# Fitting a nanobody to a ribonuclease P protein

How does a binder cover an oily patch ringed by charged side chains? Burying hydrocarbon is favorable, but charges stripped of water need new partners. This is the problem posed by a site on the ribonuclease P protein component from Flavobacteriaceae.

Target sequence: MSLSFPKSEKLKSSKTIKKLFESGKSYTKYPLKLLFIEIDTDQVTQAAFAVPKRKFKLAVTRNRIKRQLREAYRIQREEVTENNGKKFALLFLYLSKDKPQYAQLEKATKALLKKLKDEV

Starting nanobody (VHH): QVQLVESGGGMVQPGGSLRLSCAASGFDIEEYLMSWVRRAPGKGPEWVSDINAIYGITWYADSVKGRFTISRDNAKNTLYLQMNSLKPEDTALYYCARRAYDGGRTYDHWGQGTQVTVSS

This is the structural model for those sequences.
Amino acid sequence: MSLSFPKSEKLKSSKTIKKLFESGKSYTKYPLKLLFIEIDTDQVTQAAFAVPKRKFKLAVTRNRIKRQLREAYRIQREEVTENNGKKFALLFLYLSKDKPQYAQLEKATKALLKKLKDEV
Amino acid sequence: QVQLVESGGGMVQPGGSLRLSCAASGFDIEEYLMSWVRRAPGKGPEWVSDINAIYGITWYADSVKGRFTISRDNAKNTLYLQMNSLKPEDTALYYCARRAYDGGRTYDHWGQGTQVTVSS
């Protein structure tokens, strides 16, 4: 069983990404860092996923890790997309030098999304 | 553990060029918004430029736009500032700094600075 992750919920706007890095906050639950900023309520919550080139030289490896990050978010996205009208721009950064175990990513994502839900 | 070390400063005549470097250790520059900040004699800090190392998005103060270029090499964990068409008013101690992600525009780590002197 899987939940959808619509294209509208994928963070792509360079203006929004710029604002996120400029003025955002972060939470860390190893091996992930979540950068976030609240966005206008007429938008939808949007997420992006990044894996540093410094730690993983091969694009195929980075893309596989990004897909795992995306899947871990996708199955839990309702924790933040069905909140009381609050909308966020989210960026999940992978911090580890080691390839992840998926269960580790799922746990870290869950913890980060719970922290985000408590943000007021 | 976190360390930022600037280099490449020196004395140069008006119209000249310099390239500053900032070697980062103890963290990955891809995780942060990185900045150049300068302090002229007897003055407070003046923001010069920012770079988002993961996406390469850049920002410049109006006083340096078109003359200065911020860049990075994520593989070397190093930040650069190319300074062209230098003016006497560019004389300052130049710092590399890391944004704190606390919702404000604050810095949590600074280097020691590298001196740039522009005079005849």

Structures and binding effects alike are computed estimates, untested by experiment. Numbering is sequential along each chain and follows no antibody scheme.

All three binding loops, CDR1 to CDR3, initially meet at target Phe21. Every swap is in the binder, and target residues are marked as such. Each mutant is built on and compared with the baseline, the best design so far.

## Around target Glu22 and the site's rim

Q: Is the mutant with Asp102 to Glu and Arg105 to Glu worth synthesizing for tighter binding?

A: No, it is predicted to bind far worse. In CDR3, Asp102 grazes target Gly24 and Lys25, while Arg105 forms a salt bridge with target Glu22. The mutant cannot be placed reliably. Repulsion between acids is plausible, but the swaps are not separated here.

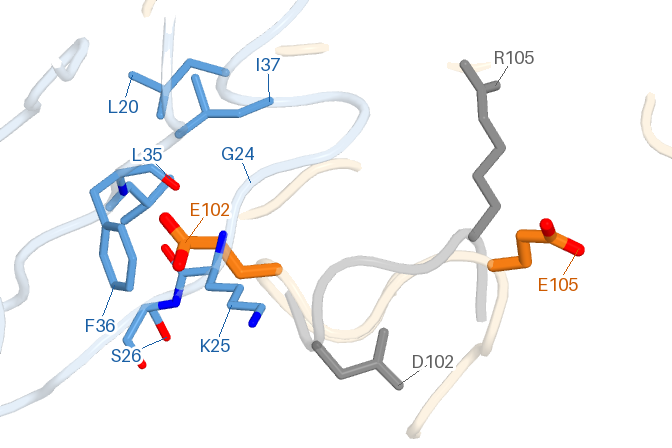
Arg105 to Glu and Asp102 to Glu are overlaid on the baseline pose, old side chains gray and new ones orange, with target residues including Gly24, Lys25 and Ser26 in blue. These views use one predicted model apiece and draw its polar contacts as dashes; a bond that most other predictions lack is treated as absent in the text.

Q: Are Leu33 to Ile and Arg105 to Leu likely to strengthen binding?

A: No, they are expected to weaken it greatly. Leu33 in CDR1 rests against target Phe21, and isoleucine moves its branch nearer the backbone. Leucine at 105 cannot pair with target Glu22. With no trustworthy pose, neither change can be singled out.

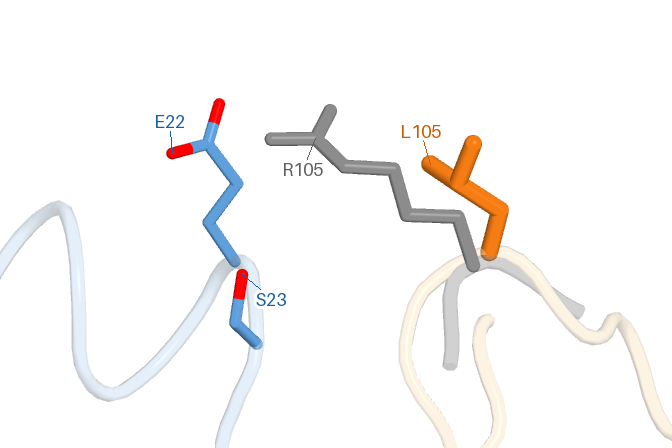
Arg105 to Leu is overlaid on the baseline pose beside target Glu22 and Ser23.

Q: Does Ile54 to Asn raise binding?

A: It doesn't; predicted binding falls sharply. Ile54 in CDR2 only brushes target Ala50 and Leu93, and the mutant's placement is uncertain. An amide may suit these nonpolar neighbors poorly, though such light contact hardly explains so large a loss.

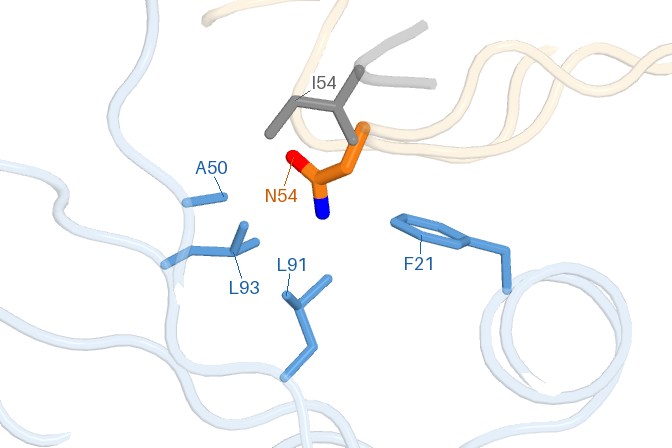
Ile54 to Asn is overlaid on the baseline pose near target Phe21, Ala50, Leu91 and Leu93.

Q: Is Asp28 to Pro worth making for a tighter complex?

A: No, modeled binding is much worse. Asp28 in CDR1 forms salt bridges with target Arg54 and Lys55. Proline removes the charge and constrains the backbone, either of which could explain why no convincing pose emerges.

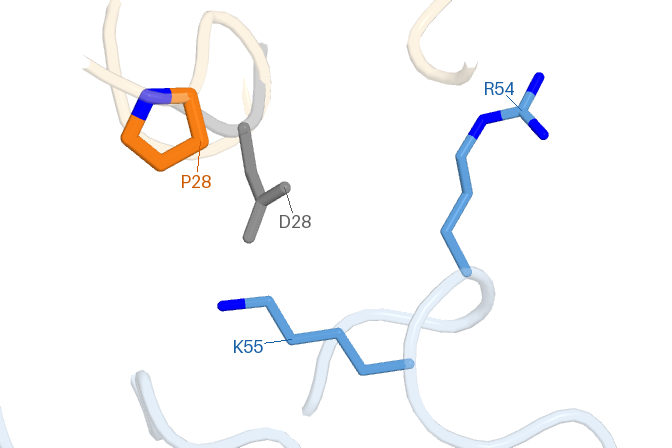
Asp28 to Pro is shown with target Arg54 and Lys55.

## Target Phe21 and the neighboring strands

Q: Are Asn52 to Ser and Trp59 to Leu likely to tighten binding?

A: No, a large loss is predicted. In CDR2, Asn52 lies against target Phe21, while Trp59 leans on target Lys18 and hydrogen-bonds to target Glu22. The smaller replacements may leave gaps, but no dependable pose is available to check.

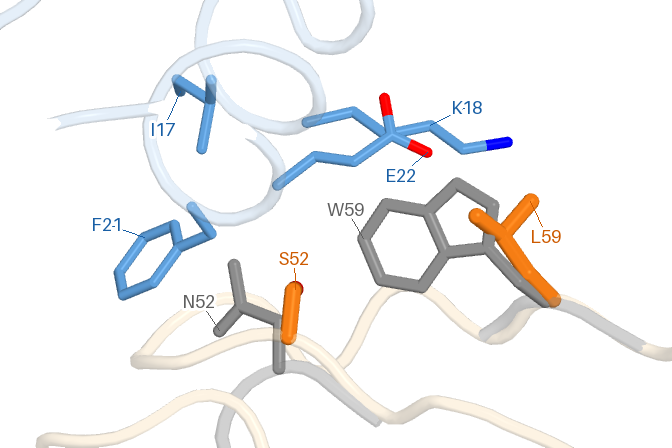
Trp59 to Leu and Asn52 to Ser are overlaid on the baseline pose by target Ile17, Lys18, Phe21 and Glu22.

Q: Does Asp102 to Glu alone raise binding?

A: It doesn't; it lowers computed binding steeply. Asp102 only skims target Gly24 and Lys25, yet an extra methylene leaves the complex without a reliable pose. The contacts do not explain this. The swap could account for the first mutant's loss by itself.

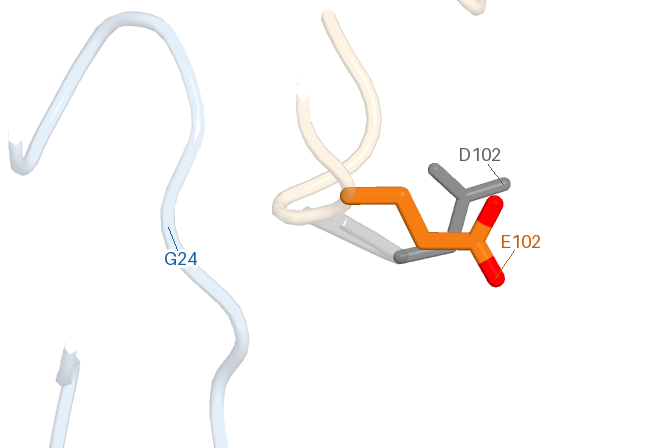
Asp102 to Glu is overlaid on the baseline pose next to target Gly24.

Q: Is Leu33 to Phe worth synthesizing for higher affinity?

A: No, it is expected to bind worse. Leucine fits against target Phe21, whereas the phenylalanine mutant has no clear placement. A larger, rigid ring may be hard to accommodate here.

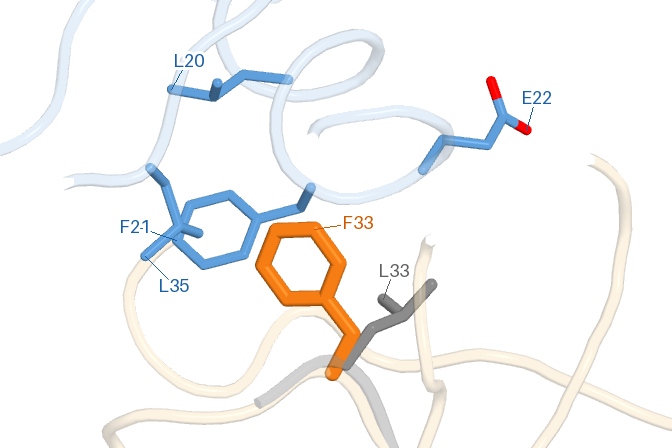
Leu33 to Phe is overlaid on the baseline pose among target Leu20, Phe21, Glu22 and Leu35.

Q: Are Asn52 to Trp and Tyr101 to Ile likely to strengthen binding?

A: No, they weaken it severely in the prediction. Both original residues touch target Phe21. Tyr101 in CDR3 also meets target Lys25 and Leu35, and its backbone hydrogen-bonds to that of target Ser26. Bulk at 52 or branching at 101 might disturb this arrangement, but the new pose is unresolved.

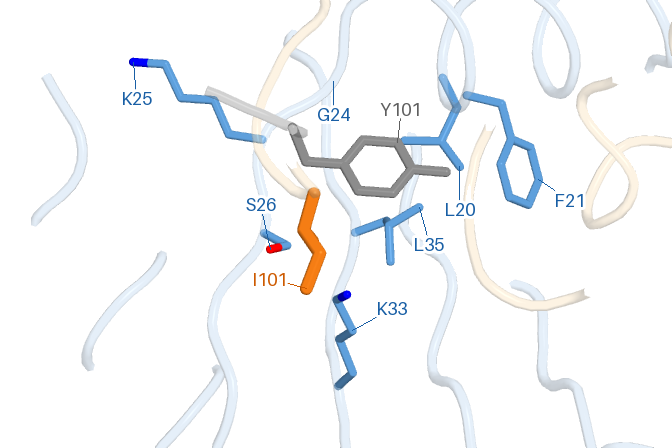
Tyr101 to Ile is overlaid on the baseline pose near target Phe21, Lys25, Ser26 and Leu35.

Q: Does Arg105 to Gly raise binding?

A: It does, by prediction, and this mutant replaces the starting design as the baseline. The salt bridge to target Glu22 disappears, leaving glycine in faint contact with target Glu22 and Ser23. Trp59 loses its hydrogen bond to that glutamate, while Tyr101 gains packing against target Ser26. A smaller, more flexible residue may let CDR3 settle better, outweighing the lost bonds.

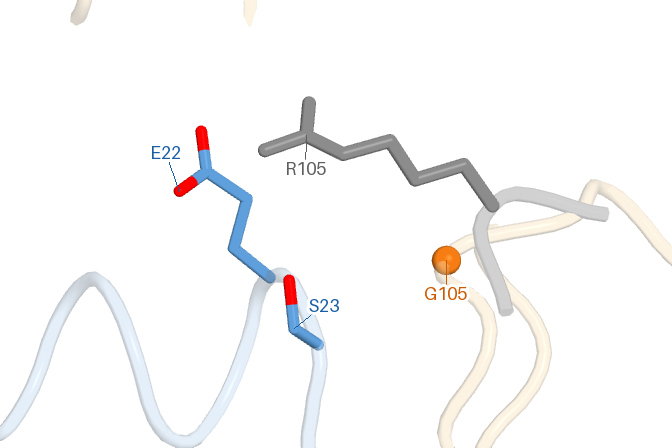
Arg105 to Gly is shown with target Glu22 and Ser23.

Q: Is the mutant with Asn52 to Ile and Tyr101 to Arg worth making for tighter binding?

A: Yes, it is predicted to bind far better, and both swaps join the baseline. Where asparagine touches only target Phe21, Ile52 also reaches target Ile17 and Lys18, plausibly covering more of the helix's nonpolar surface. Arg101 keeps packing against target Lys25, Ser26 and Leu35 but gives up target Phe21 and the backbone hydrogen bond.

Elsewhere, salt bridges now link Glu31 to target Lys33 and Asp50 to target Lys18, although framework Arg72 approaches the like charge of target Lys53. The gain cannot be assigned to either swap alone.

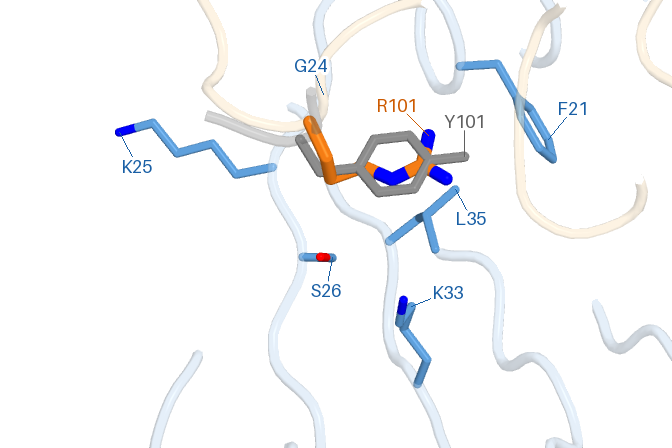
Tyr101 to Arg is shown with target Phe21, Lys25, Ser26 and Leu35.

## The target helix and the loop at Pro52

Q: Is Gly105 to Asp likely to strengthen binding?

A: No, it is expected to weaken it greatly. Glycine's light touch on target Glu22 and Ser23 gives way to no lasting contact. Leu33 and Tyr55 leave target Phe21, although Arg101 reaches it and Arg99 trades packing for a salt bridge with target Glu22. Aspartate may restrict the loop or sit poorly near that acid.

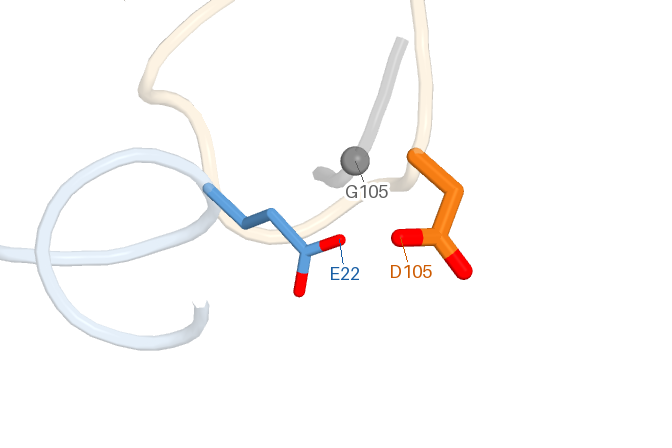
Gly105 to Asp is shown near target Glu22, with the baseline overlaid on the new pose.

Q: Do Glu30 to Asp and Arg99 to Ile raise binding?

A: They don't; modeled binding drops sharply. In CDR1, Asp30 stays against target Pro52 but loses glutamate's hydrogen bonds to the backbone of target Lys53 and Arg54. In CDR3, Ile99 scarcely reaches target Glu22, which arginine packs against. Either shortening could matter, and a new salt bridge from Asp28 to target Arg54 does not compensate.

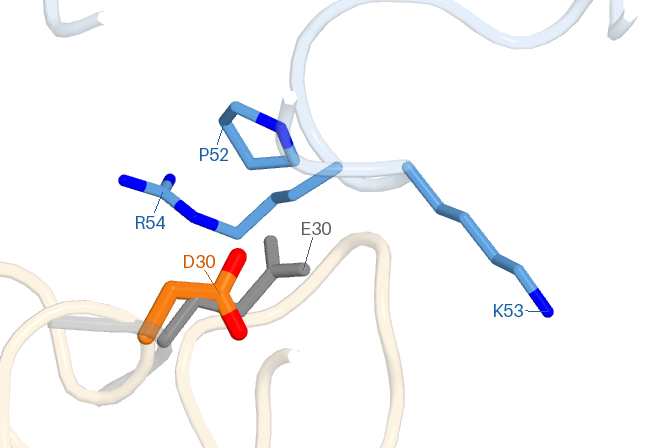
Glu30 to Asp is shown with target Pro52, Lys53 and Arg54.

Q: Is Tyr55 to Phe worth synthesizing for tighter binding?

A: Probably not; predicted binding looks unchanged, so tyrosine stays. Either ring at this CDR2 position lies against target Ile17, Phe21 and Leu91, while some packing is gained and lost elsewhere. The hydroxyl appears to add little on this hydrophobic patch.

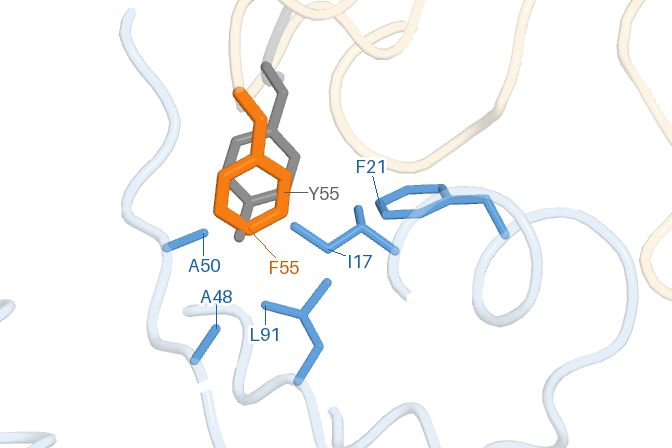
Tyr55 to Phe is shown with target Ile17, Phe21 and Leu91.

Q: Are Leu33 to Phe and Asp50 to Tyr likely to improve binding?

A: No, computed binding is much weaker. The nanobody adopts a different pose, with residue 33 leaving target Phe21 and Glu22 for target Leu93. Tyr50 in CDR2 meets target Phe21, giving up aspartate's salt bridge to target Lys18 as well as its unfavorable proximity to target Glu22. Together, the added rings may be too bulky for the earlier arrangement.

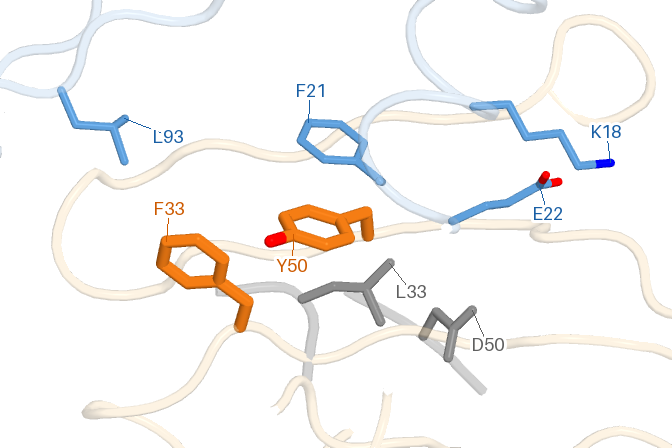
Leu33 to Phe and Asp50 to Tyr are shown with target Lys18, Phe21, Glu22 and Leu93.

Q: Do Glu30 to Val and Tyr32 to Leu raise binding?

A: They don't; a steep decline is predicted. Val30 still touches target Pro52, but its side chain cannot hydrogen-bond to the adjoining backbone. Tyr32 grazes target Phe21 and Lys33, and leucine only the former. Leu33 and Tyr55 also lose target Phe21, suggesting that these CDR1 swaps together disturb the central packing.

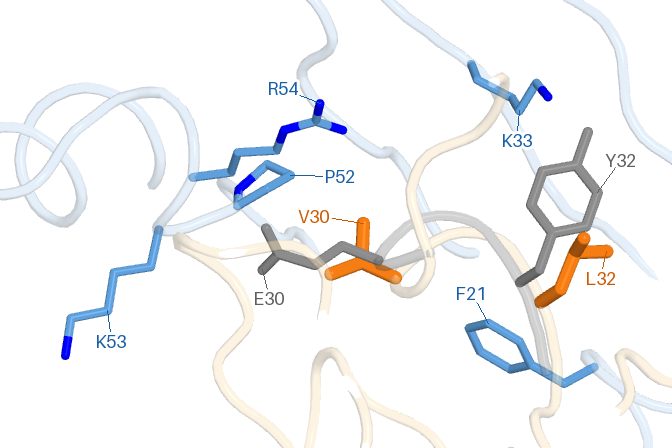
Glu30 to Val and Tyr32 to Leu are shown with target Phe21, Lys33, Pro52, Lys53 and Arg54.

Q: Is Glu30 to Asp alone worth making for higher affinity?

A: Probably not; modeled binding is about the same, and glutamate stays. Aspartate keeps target Pro52 and loses the hydrogen bonds to the backbone of target Lys53 and Arg54, perhaps offset by Asp28 pairing with that arginine. This implicates Arg99 to Ile in the earlier double mutant's loss, at least alongside Asp30.

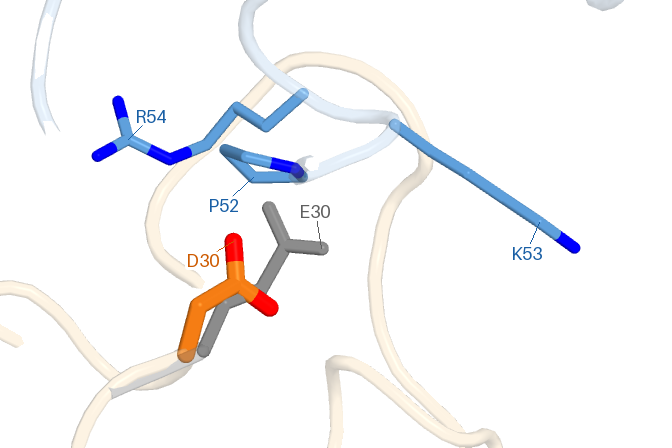
Glu30 to Asp is shown beside target Pro52, Lys53 and Arg54.

## The polar edges of the site

Q: Is Gly103 to Ser likely to strengthen binding?

A: No, it is expected to weaken it. Gly103 in CDR3 makes a backbone-to-backbone hydrogen bond with target Gly24, whereas serine merely brushes target Ser23. Glycine may permit a bend that lines up this bond. Arg99 gains a salt bridge to target Glu22 without making up the loss.

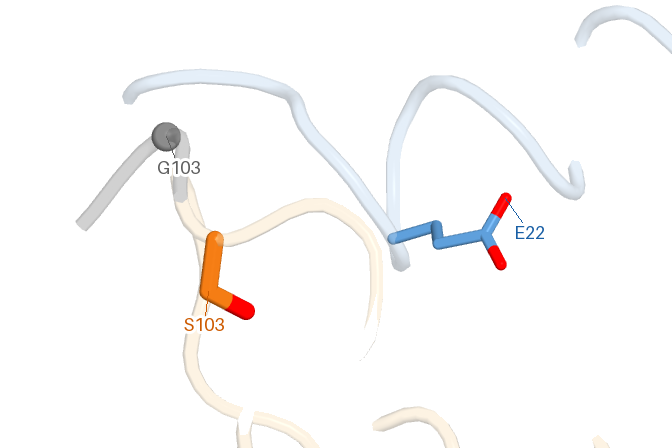
Gly103 to Ser is shown near target Glu22, with the baseline overlaid on the new pose.

Q: Does Glu31 to Arg raise binding?

A: It doesn't; it lowers predicted binding greatly. Glu31 in CDR1 pairs with target Lys33 and rests on target Leu93, while arginine finds no stable partner. The pose shifts, and Glu30 exchanges its hold on target Pro52 and the adjoining backbone for a salt bridge to target Arg54. Reversing a charge that faces lysine is the likely trigger.

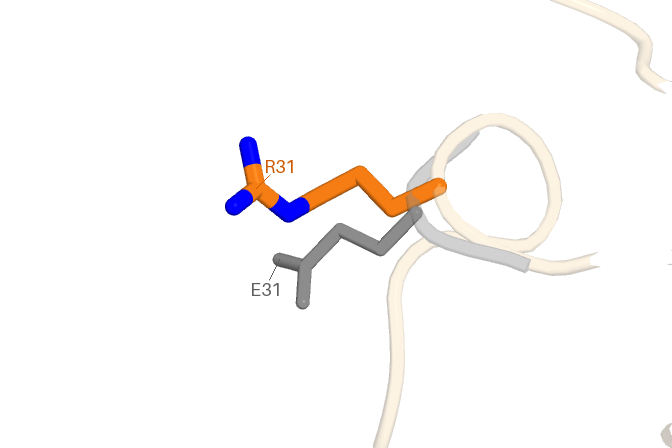
Glu31 to Arg is shown with the baseline overlaid on the new pose and no target residue close enough to draw.

Q: Is Ile57 to Leu worth synthesizing for tighter binding?

A: Yes, it is predicted to bind better and becomes the baseline. Both isomers at this CDR2 position sit against target Ser14, so the contacts do not explain the gain. Leucine's branching may simply fit the helix surface better.

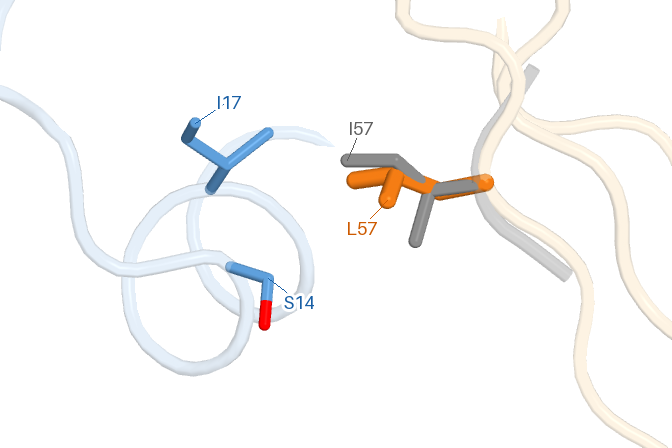
Ile57 to Leu is shown with target Ser14 and Ile17.

## The whole interface

The best design carries Asn52 to Ile, Ile57 to Leu, Tyr101 to Arg and Arg105 to Gly. Its interface is modeled with confidence, and its predicted binding is far better than the starting nanobody's.

Final sequence: QVQLVESGGGMVQPGGSLRLSCAASGFDIEEYLMSWVRRAPGKGPEWVSDIIAIYGLTWYADSVKGRFTISRDNAKNTLYLQMNSLKPEDTALYYCARRARDGGGTYDHWGQGTQVTVSS

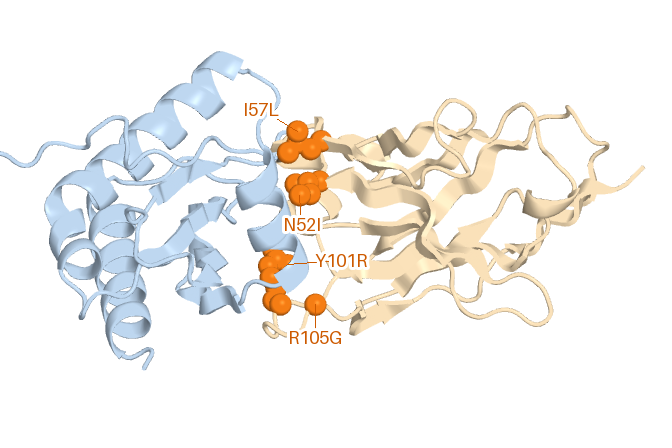
The final complex shows the target in pale blue and the binder in pale orange, with side chains that differ from the start as orange spheres.

The predictions favor a hydrophobic center fitted around target Ile17 and Phe21: leucine at binder position 33, an aromatic ring at 55, and Ile52, whose benefit is seen only together with Arg101 against the neighboring strands. Ile54 on target Ala50 and Pro52, Leu57 on target Ser14 and Trp59 on target Lys18 extend this surface.

At the rim, they favor acids facing lysines, with Glu31 at target Lys33 and, on less direct evidence, Asp50 at target Lys18. Either acid serves at 30. CDR3 fares best with Arg99 against target Glu22, aspartate at 102 and glycines at 103 and 105.

The predictions argue against phenylalanine at 33, arginine at 31, proline at 28, asparagine at 54 and aspartate at 105. They also discourage treating a light contact as freely replaceable, since even lengthening Asp102 to Glu costs the starting design heavily.